Substitutions in a minibinder against a Spirosoma LytTR family regulator

The target is a LytTR family transcriptional regulator from Spirosoma.

Target sequence: MTFFFEQATVISTELLDCLPIRLYARNDSRQLCSPADIVCLEAEKNYCWVCLKDGQRLLTTKTLKHHHSQLPANWFVRLHRNCVVNRQFIEKIELADGSYRVDVTTGESFPVSRRRWREIRRQLLGNQAIKSRSIMASFR

Starting binder sequence: MTEEEVEAILRKVTARLKRLGVKDIDGPEGMREKDALYIFLKDASDEDFEIASRVLMEVAAAQ

The predicted pose of the binder on its target:
Amino acid sequence: MTFFFEQATVISTELLDCLPIRLYARNDSRQLCSPADIVCLEAEKNYCWVCLKDGQRLLTTKTLKHHHSQLPANWFVRLHRNCVVNRQFIEKIELADGSYRVDVTTGESFPVSRRRWREIRRQLLGNQAIKSRSIMASFR
Amino acid sequence: MTEEEVEAILRKVTARLKRLGVKDIDGPEGMREKDALYIFLKDASDEDFEIASRVLMEVAAAQ
Repeated sequence: MTFFFEQATVISTELLDCLPIRLYARNDSRQLCSPADIVCLEAEKNYCWVCLKDGQRLLTTKTLKHHHSQLPANWFVRLHRNCVVNRQFIEKIELADGSYRVDVTTGESFPVSRRRWREIRRQLLGNQAIKSRSIMASFR
Repeated sequence: MTEEEVEAILRKVTARLKRLGVKDIDGPEGMREKDALYIFLKDASDEDFEIASRVLMEVAAAQ
């Protein structure tokens, strides 16, 4: 089963640019980042990689849990213990080899924890979180 | 949103931050609220940043 997602249209980027988080990057601990620029968070031991839409990967001194707690809950979905993805960058979710995978606009693909799939499906596909008009235009 | 609508919303954020005891948030006279807030956030203490971030998120979600 495959679910396709339309890219979210940001009505006003100026307000979203005023909702920054502090990255705690090793080269600039007070560097600010808009949540709209974050594709994913990836845990690595006691550190967290912040992956940006421009392809940069920044190693930070805070945990995935810390960063996730600072981000809009309705945008950032935890796929498994070491990965959080921004739903704004999800292109599709498809079943492959008995488990679901999330593909993002940067070309990366992430597995979804089998335990978390029901919750993730509810978050992403329930309550009209996806623009169905664009999905229907994809079907002939 | 228009720039004027964004500025009005940000004035509410600034006023709320002041009521919560956040200091040094005003910019030079004539500076846009967006720019003053960004400068404040860049250099804020961790405590002030957390307060400001929470208020910003709450106000943005209410729009």

Nothing here was tested at the bench; all structures and effects on binding are a model's predictions.

Carrying p.Leu41Trp in helix 2, the binder is predicted to bind about as well as the starting design, our initial reference. Leu41 packs against target Pro20 and makes a backbone hydrogen bond to target Arg22. Tryptophan keeps both, reaches target Leu19 and hydrogen bonds to the backbone of target Cys18. The ring evidently fits, but its extra contacts bring no clear gain, and leucine stays.

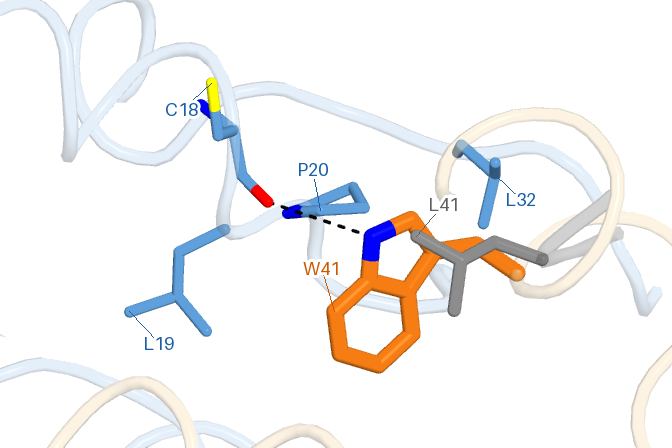
The p.Leu41Trp substitution beside target Cys18, Leu19, Pro20 and Leu32, with the old side chain gray, the new one orange and target residues blue. The close-ups each come from a single predicted structure, whose polar contacts are dashed; the text counts only contacts that most of the models share.

With p.Ser45Tyr, in the loop between helices 2 and 3, the binder is predicted to bind more loosely than the reference. Ser45 only grazes target Arg22 and Arg30, and the tyrosine design cannot be placed reliably on the target. A small polar residue may suit this turn better than a ring, so serine stays.

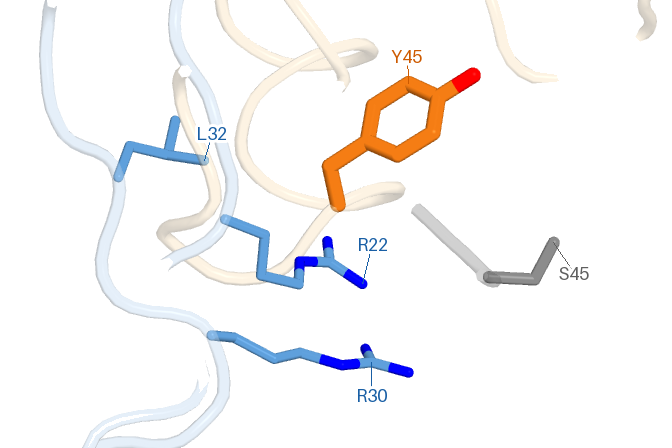
The p.Ser45Tyr variant laid onto the earlier design's pose, near target Arg22, Arg30 and Leu32.

Once p.Ile9Phe in helix 1 and p.Ala60Tyr in helix 3 are made, the binder is expected to grip the target far more tightly. Ile9 scarcely reaches target Leu15, whereas phenylalanine packs against it. Ala60 touches only that same leucine; tyrosine extends to target Leu19 and Pro72 and hydrogen bonds to target Asn74 and Trp75. Binder Met57 also settles against target Leu19. The rings plausibly cover a hydrophobic patch that the smaller residues left exposed, though their shares of the gain cannot be separated. This design becomes the reference.

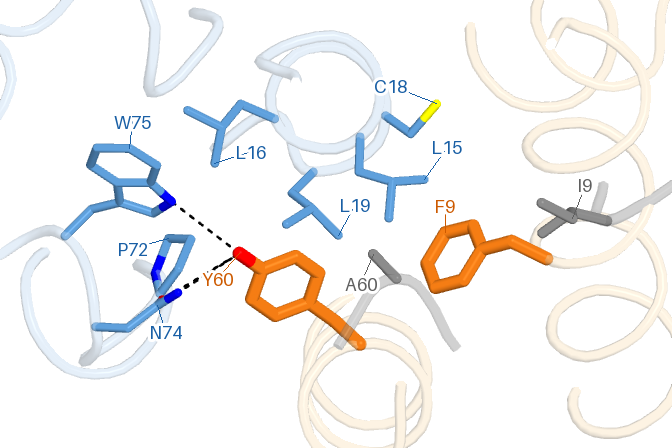
The p.Ile9Phe and p.Ala60Tyr substitutions with target Leu15, Cys18, Leu19, Pro72, Asn74 and Trp75.

For predicted binding, p.Asp46Glu in helix 3 is neutral. Asp46 forms a salt bridge with target Arg22. Glutamate preserves it and is long enough to pack against and hydrogen bond to target Tyr24. However, binder Glu50 loses its hydrogen bond to target Gln70, and binder Met57 leaves target Leu19. Gains and losses may cancel, and the reference keeps aspartate.

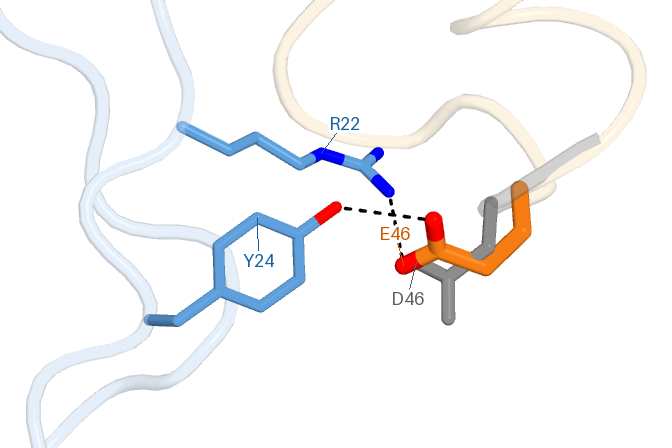
The p.Asp46Glu substitution with target Arg22 and Tyr24.

The p.Phe49Tyr substitution in helix 3 boosts predicted affinity. Phe49 lies against target Ile21, Arg22 and Leu32. Tyrosine trades the Leu32 contact for packing on target Tyr24 and Gln70, and hydrogen bonds to Gln70 and the backbone of Arg22. Binder Glu50 gains a hydrogen bond to target His66, while binder Tyr60 loses the one to target Trp75. The added hydroxyl seems well suited to a site that offers polar partners beside its hydrophobic surface. Tyr49 joins Phe9 and Tyr60 in the new reference.

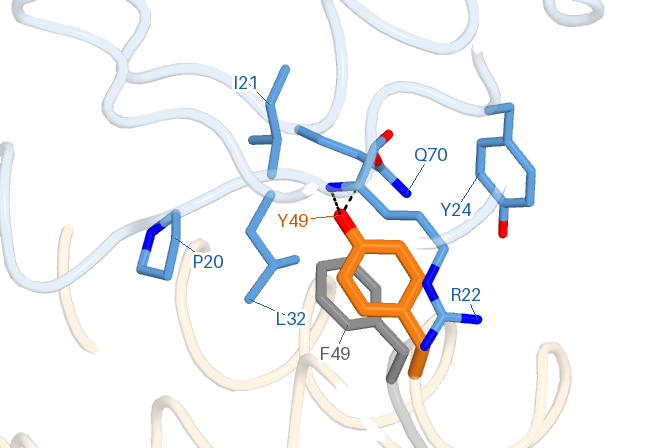
The p.Phe49Tyr substitution among target Pro20, Ile21, Arg22, Tyr24, Leu32 and Gln70.

Carrying p.Asp46Gln, the binder is impaired in predicted binding relative to this reference. Glutamine hydrogen bonds to target Arg22 and Tyr24, but a neutral amide cannot form aspartate's salt bridge. One helical turn away, binder Tyr49 loses its packing on target Ile21, Tyr24 and Gln70. Both the missing charge and the disturbed tyrosine could contribute, and small gains at the binder's N-terminal end do not compensate. Asp46 stays.

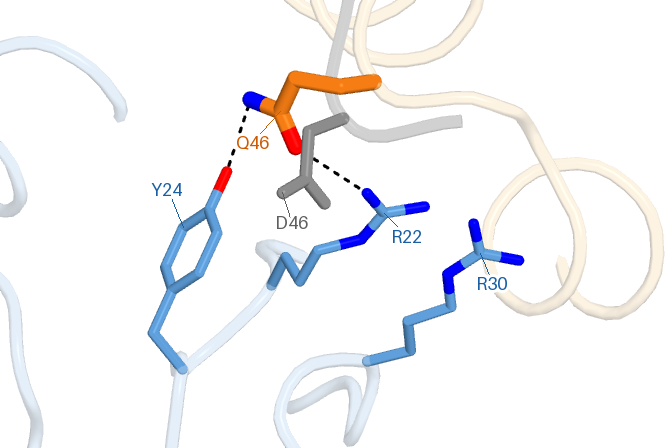
The p.Asp46Gln substitution with target Arg22, Tyr24 and Arg30.

With p.Ser45Trp, the binder is predicted to bind much more loosely. The loop serine makes only glancing contact with target Arg22 and Arg30, yet replacing it leaves no dependable model of the complex. Together with the tyrosine result, this suggests that the loop tolerates large aromatics poorly. The reference stands.

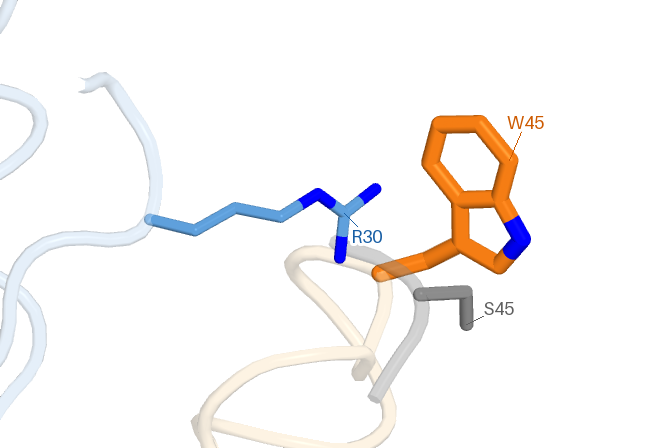
The p.Ser45Trp substitution near target Arg30.

Once p.Leu10Glu in helix 1 and p.Tyr38Leu in helix 2 are made, the binder is expected to grip far more loosely than the reference. Leu10 packs on target Cys18, and Tyr38 on target Pro20 and Leu32; the new design has no trustworthy binding position. Putting a charge at a nonpolar contact and removing a broad ring could each be costly, but the pair does not tell us which matters more. Neither is kept.

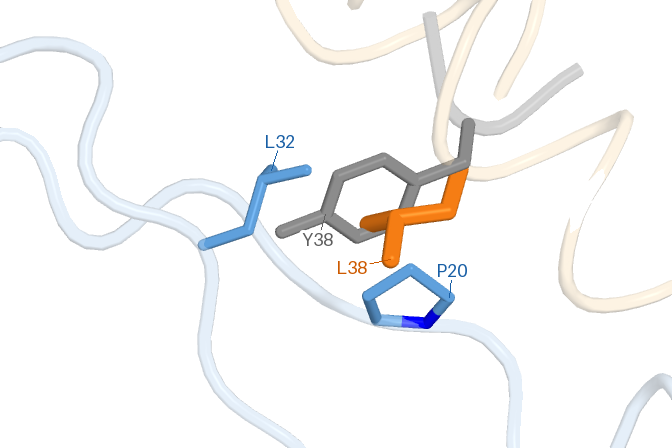
The p.Tyr38Leu substitution with target Pro20 and Leu32.

For predicted binding, p.Glu50Val in helix 3 is detrimental. In the reference, Glu50 hydrogen bonds to target Tyr24, His66 and Gln70. Valine is short and nonpolar, cannot accept those bonds, and makes no persistent contact with the target. Losing that polar network is the likely cost, and glutamate stays.

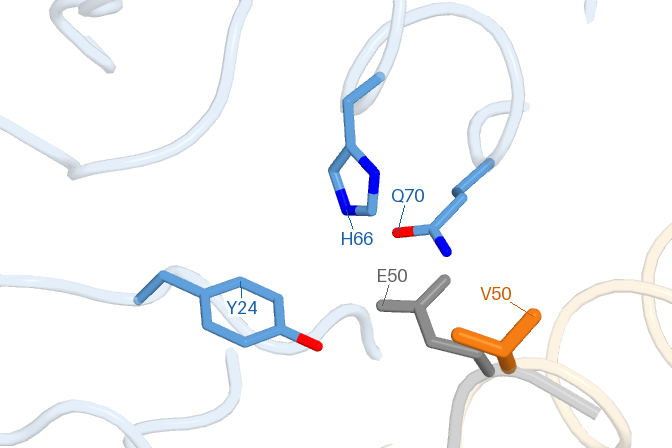
The p.Glu50Val substitution with target Tyr24, His66 and Gln70.

Together, p.Leu41Gln in helix 2 and p.Ala44Leu in the following loop severely compromise predicted affinity. In the reference, Leu41 packs on target Pro20 and Leu32 and makes a backbone hydrogen bond to target Arg22, while Ala44 makes backbone hydrogen bonds to target Arg22 and Arg30. The variant's placement is too uncertain to read contacts from. Glutamine may be too polar for its site, or leucine too bulky where the chains approach so closely. Both are dropped.

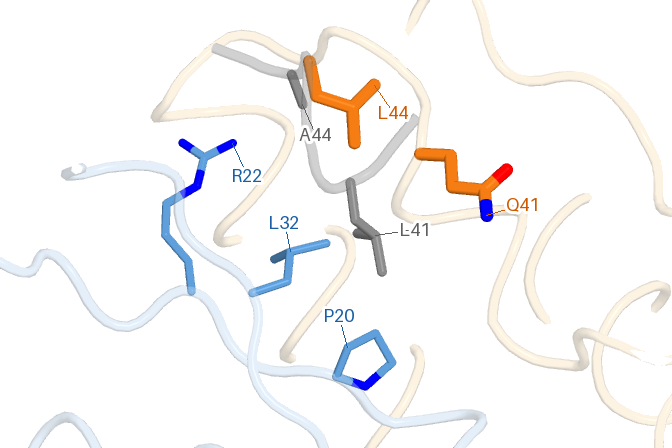
The p.Leu41Gln and p.Ala44Leu variant laid onto the earlier design's pose, with target Pro20, Arg22 and Leu32.

Carrying p.Asp46Leu and p.Glu50Arg, both in helix 3, the binder is greatly impaired in predicted binding. The substitutions remove the carboxylate that pairs with target Arg22 and the one that hydrogen bonds to target Tyr24, His66 and Gln70. No convincing arrangement of the complex emerges. Turning an acidic face hydrophobic and positive probably suits this arginine-bearing surface poorly, although the effects cannot be apportioned. The reference keeps both acids.

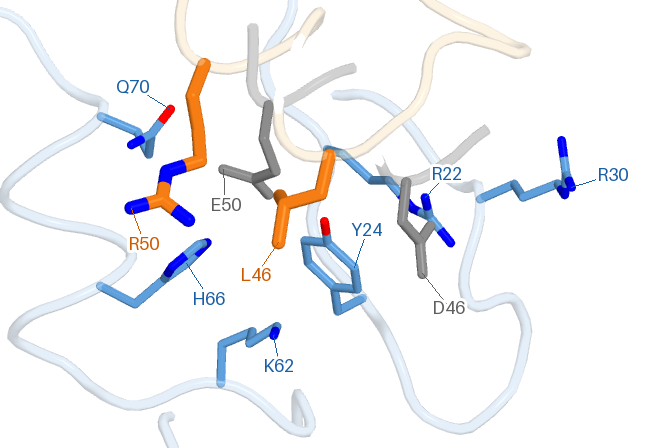
The p.Asp46Leu and p.Glu50Arg substitutions with target Arg22, Tyr24, Arg30, Lys62, His66 and Gln70.

With p.Leu10Ile in helix 1 and p.Tyr60Ile in helix 3, the binder is predicted to bind more loosely. Ile10 does not hold leucine's contact with target Cys18. Tyr60 spans target Leu15, Leu19, Pro72 and Asn74 and hydrogen bonds to the asparagine, whereas Ile60 reaches only Leu19. Binder Met57 also loses target Leu19, and binder Tyr49 its packing on target Gln70. Reduced coverage is a reasonable explanation, though neither substitution is isolated, and neither is carried forward.

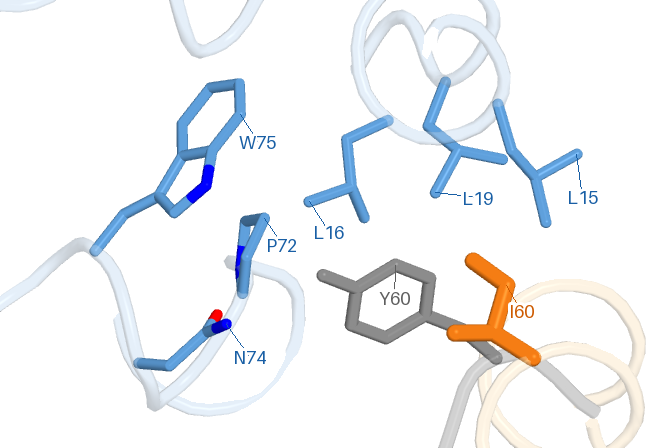
The p.Tyr60Ile substitution with target Leu15, Leu19, Pro72, Asn74 and Trp75.

Once p.Glu50Lys is made, the binder is expected to grip more loosely than the reference. Lysine has the length to reach, but offers a positive hydrogen bond donor in place of a negative acceptor, and forms no lasting contact where glutamate engaged target Tyr24, His66 and Gln70. Binder Tyr49 also loses packing on Tyr24 and Gln70, and binder Ser53 on Gln70. A long polar side chain is apparently not enough, and Glu50 remains.

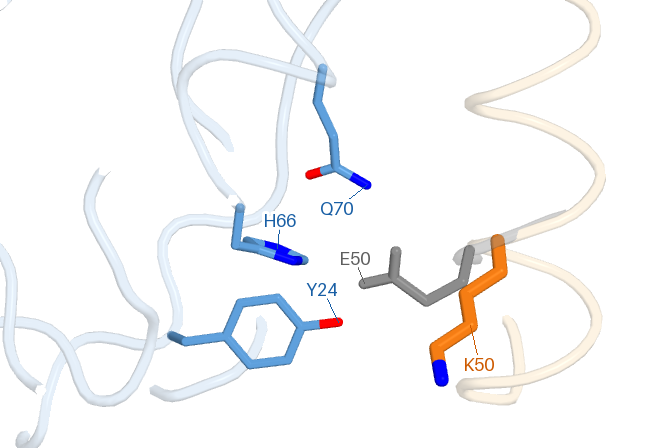
The p.Glu50Lys substitution with target Tyr24, His66 and Gln70.

For predicted binding, p.Met1His at the binder's N-terminus is strongly detrimental. Met1 rests on target Leu15, and with histidine the binder cannot be positioned with confidence. A flexible nonpolar chain may suit that leucine better than an imidazole, but so modest a contact does not explain so large an effect. Methionine stays.

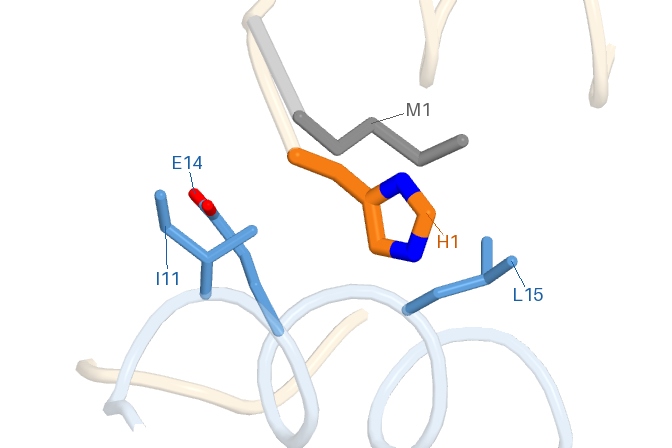
The p.Met1His variant laid onto the earlier design's pose, near target Ile11, Glu14 and Leu15.

The p.Leu41Ile substitution in helix 2 sharply compromises predicted affinity. Isoleucine nevertheless retains leucine's packing on target Pro20 and Leu32 and the backbone hydrogen bond to target Arg22. The only contact lost is binder Glu50's hydrogen bond to target His66, which hardly accounts for the drop. Since tryptophan was tolerated in the starting design, branching next to the backbone may matter more than size, but that is conjecture. Leu41 is retained.

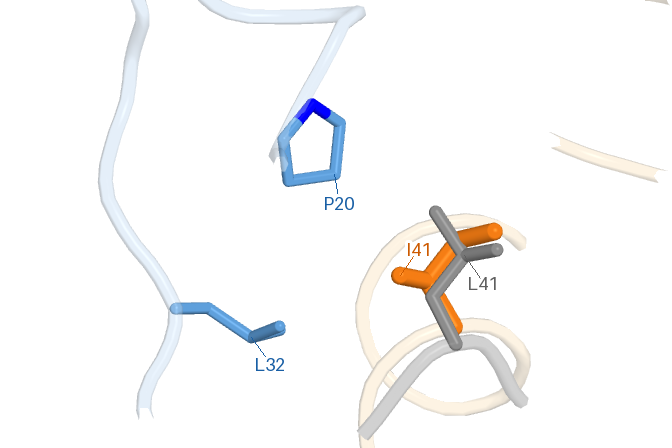
The p.Leu41Ile substitution with target Pro20 and Leu32.

Carrying p.Asp46Glu, now alongside Tyr49, the binder is impaired in predicted binding. As before, glutamate keeps the salt bridge to target Arg22 and both packs on and hydrogen bonds to target Tyr24. This time binder Tyr49 loses packing on target Ile21 and Tyr24, and binder Glu50 its hydrogen bond to Tyr24. The substitution was neutral with Phe49, so the longer side chain may compete with the network around Tyr49. Glutamine disturbed that tyrosine too, suggesting that length matters here even when charge is preserved. Aspartate stays.

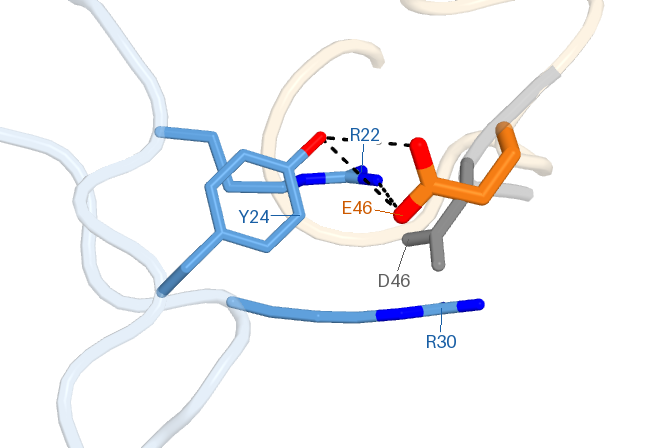
The p.Asp46Glu substitution with target Arg22, Tyr24 and Arg30.

With p.Glu50Ala, the binder is predicted to bind more loosely than the reference. Alanine cannot replace the hydrogen bonds to target Tyr24, His66 and Gln70, and binder Tyr49 and Ser53 lose packing on Tyr24 and Gln70, respectively. Gains elsewhere, including binder Tyr60's renewed bond to target Trp75, fall short. Alanine favors helices and adds no bulk, so the shared outcome with valine and lysine points to the missing carboxylate. Glu50 is kept.

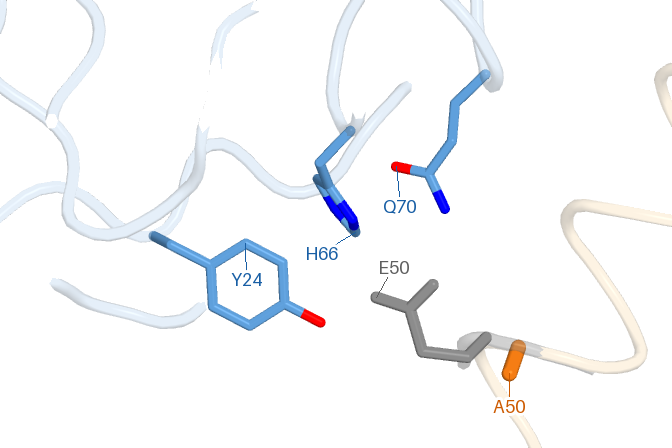
The p.Glu50Ala substitution with target Tyr24, His66 and Gln70.

Once p.Met1Thr at the N-terminus and p.Ala44Trp in the loop after helix 2 are made, the binder is expected to grip far more loosely. Met1 had packed on target Leu15, and Ala44 had made backbone hydrogen bonds to target Arg22 and Arg30; the variant has no reliable bound position. Tryptophan could crowd the loop, but replacing Met1 with histidine was enough for a large loss, so either substitution could be responsible. Neither is adopted.

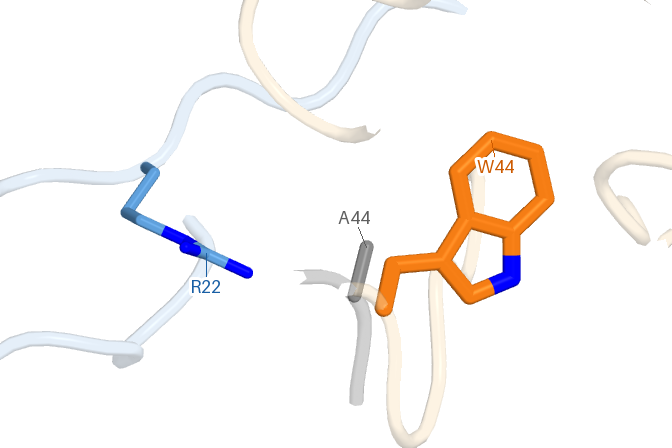
The p.Ala44Trp substitution near target Arg22, with the variant laid onto the earlier design's pose.

The best design overall carries p.Ile9Phe, p.Phe49Tyr and p.Ala60Tyr. It is predicted to bind far better than the starting design, and its interface is modelled with confidence.

Final binder sequence: MTEEEVEAFLRKVTARLKRLGVKDIDGPEGMREKDALYIFLKDASDEDYEIASRVLMEVYAAQ

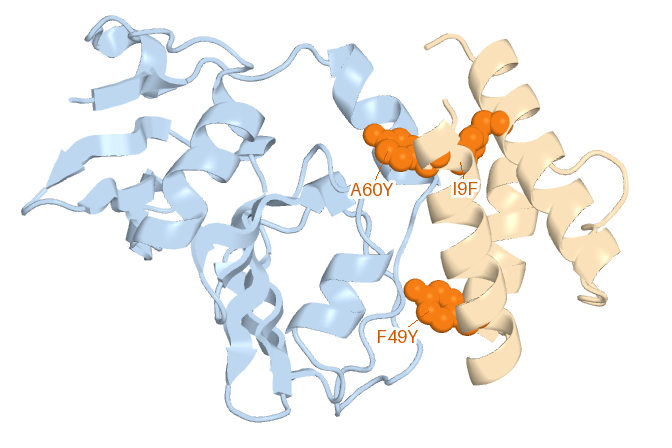
The whole final complex, with the target pale blue, the binder pale orange and side chains that differ from the start as orange spheres.

The predictions favor a binder that covers the target's hydrophobic stretch from Leu15 to Pro20. Binder Phe9 and Tyr60, which improved the design as a pair, do this around target Leu15 and Leu19, with Tyr60 extending to target Pro72 and Asn74. Binder Met1, Leu10, Leu56 and Met57 add nonpolar packing, while Tyr38 and Leu41 cover target Pro20 and Leu32.

On the polar side, the predictions favor tyrosine at binder position 49, packing and hydrogen bonding between target Arg22 and Gln70. Beside it they favor a short acid at 46 for target Arg22, and glutamate at 50 for target Tyr24, His66 and Gln70. Binder residues 41, 43 and 44 make backbone hydrogen bonds to target Arg22 or Arg30, and the loop there seems best left small.

The changes to avoid, on these predictions, are large aromatics at binder position 45, isoleucine at 41, histidine at 1, a longer side chain at 46 beside Tyr49, and loss of either acid. Bulk at 44, a charge at 10 and smaller residues at 38 or 60 are also suspect, though each was seen only in combination.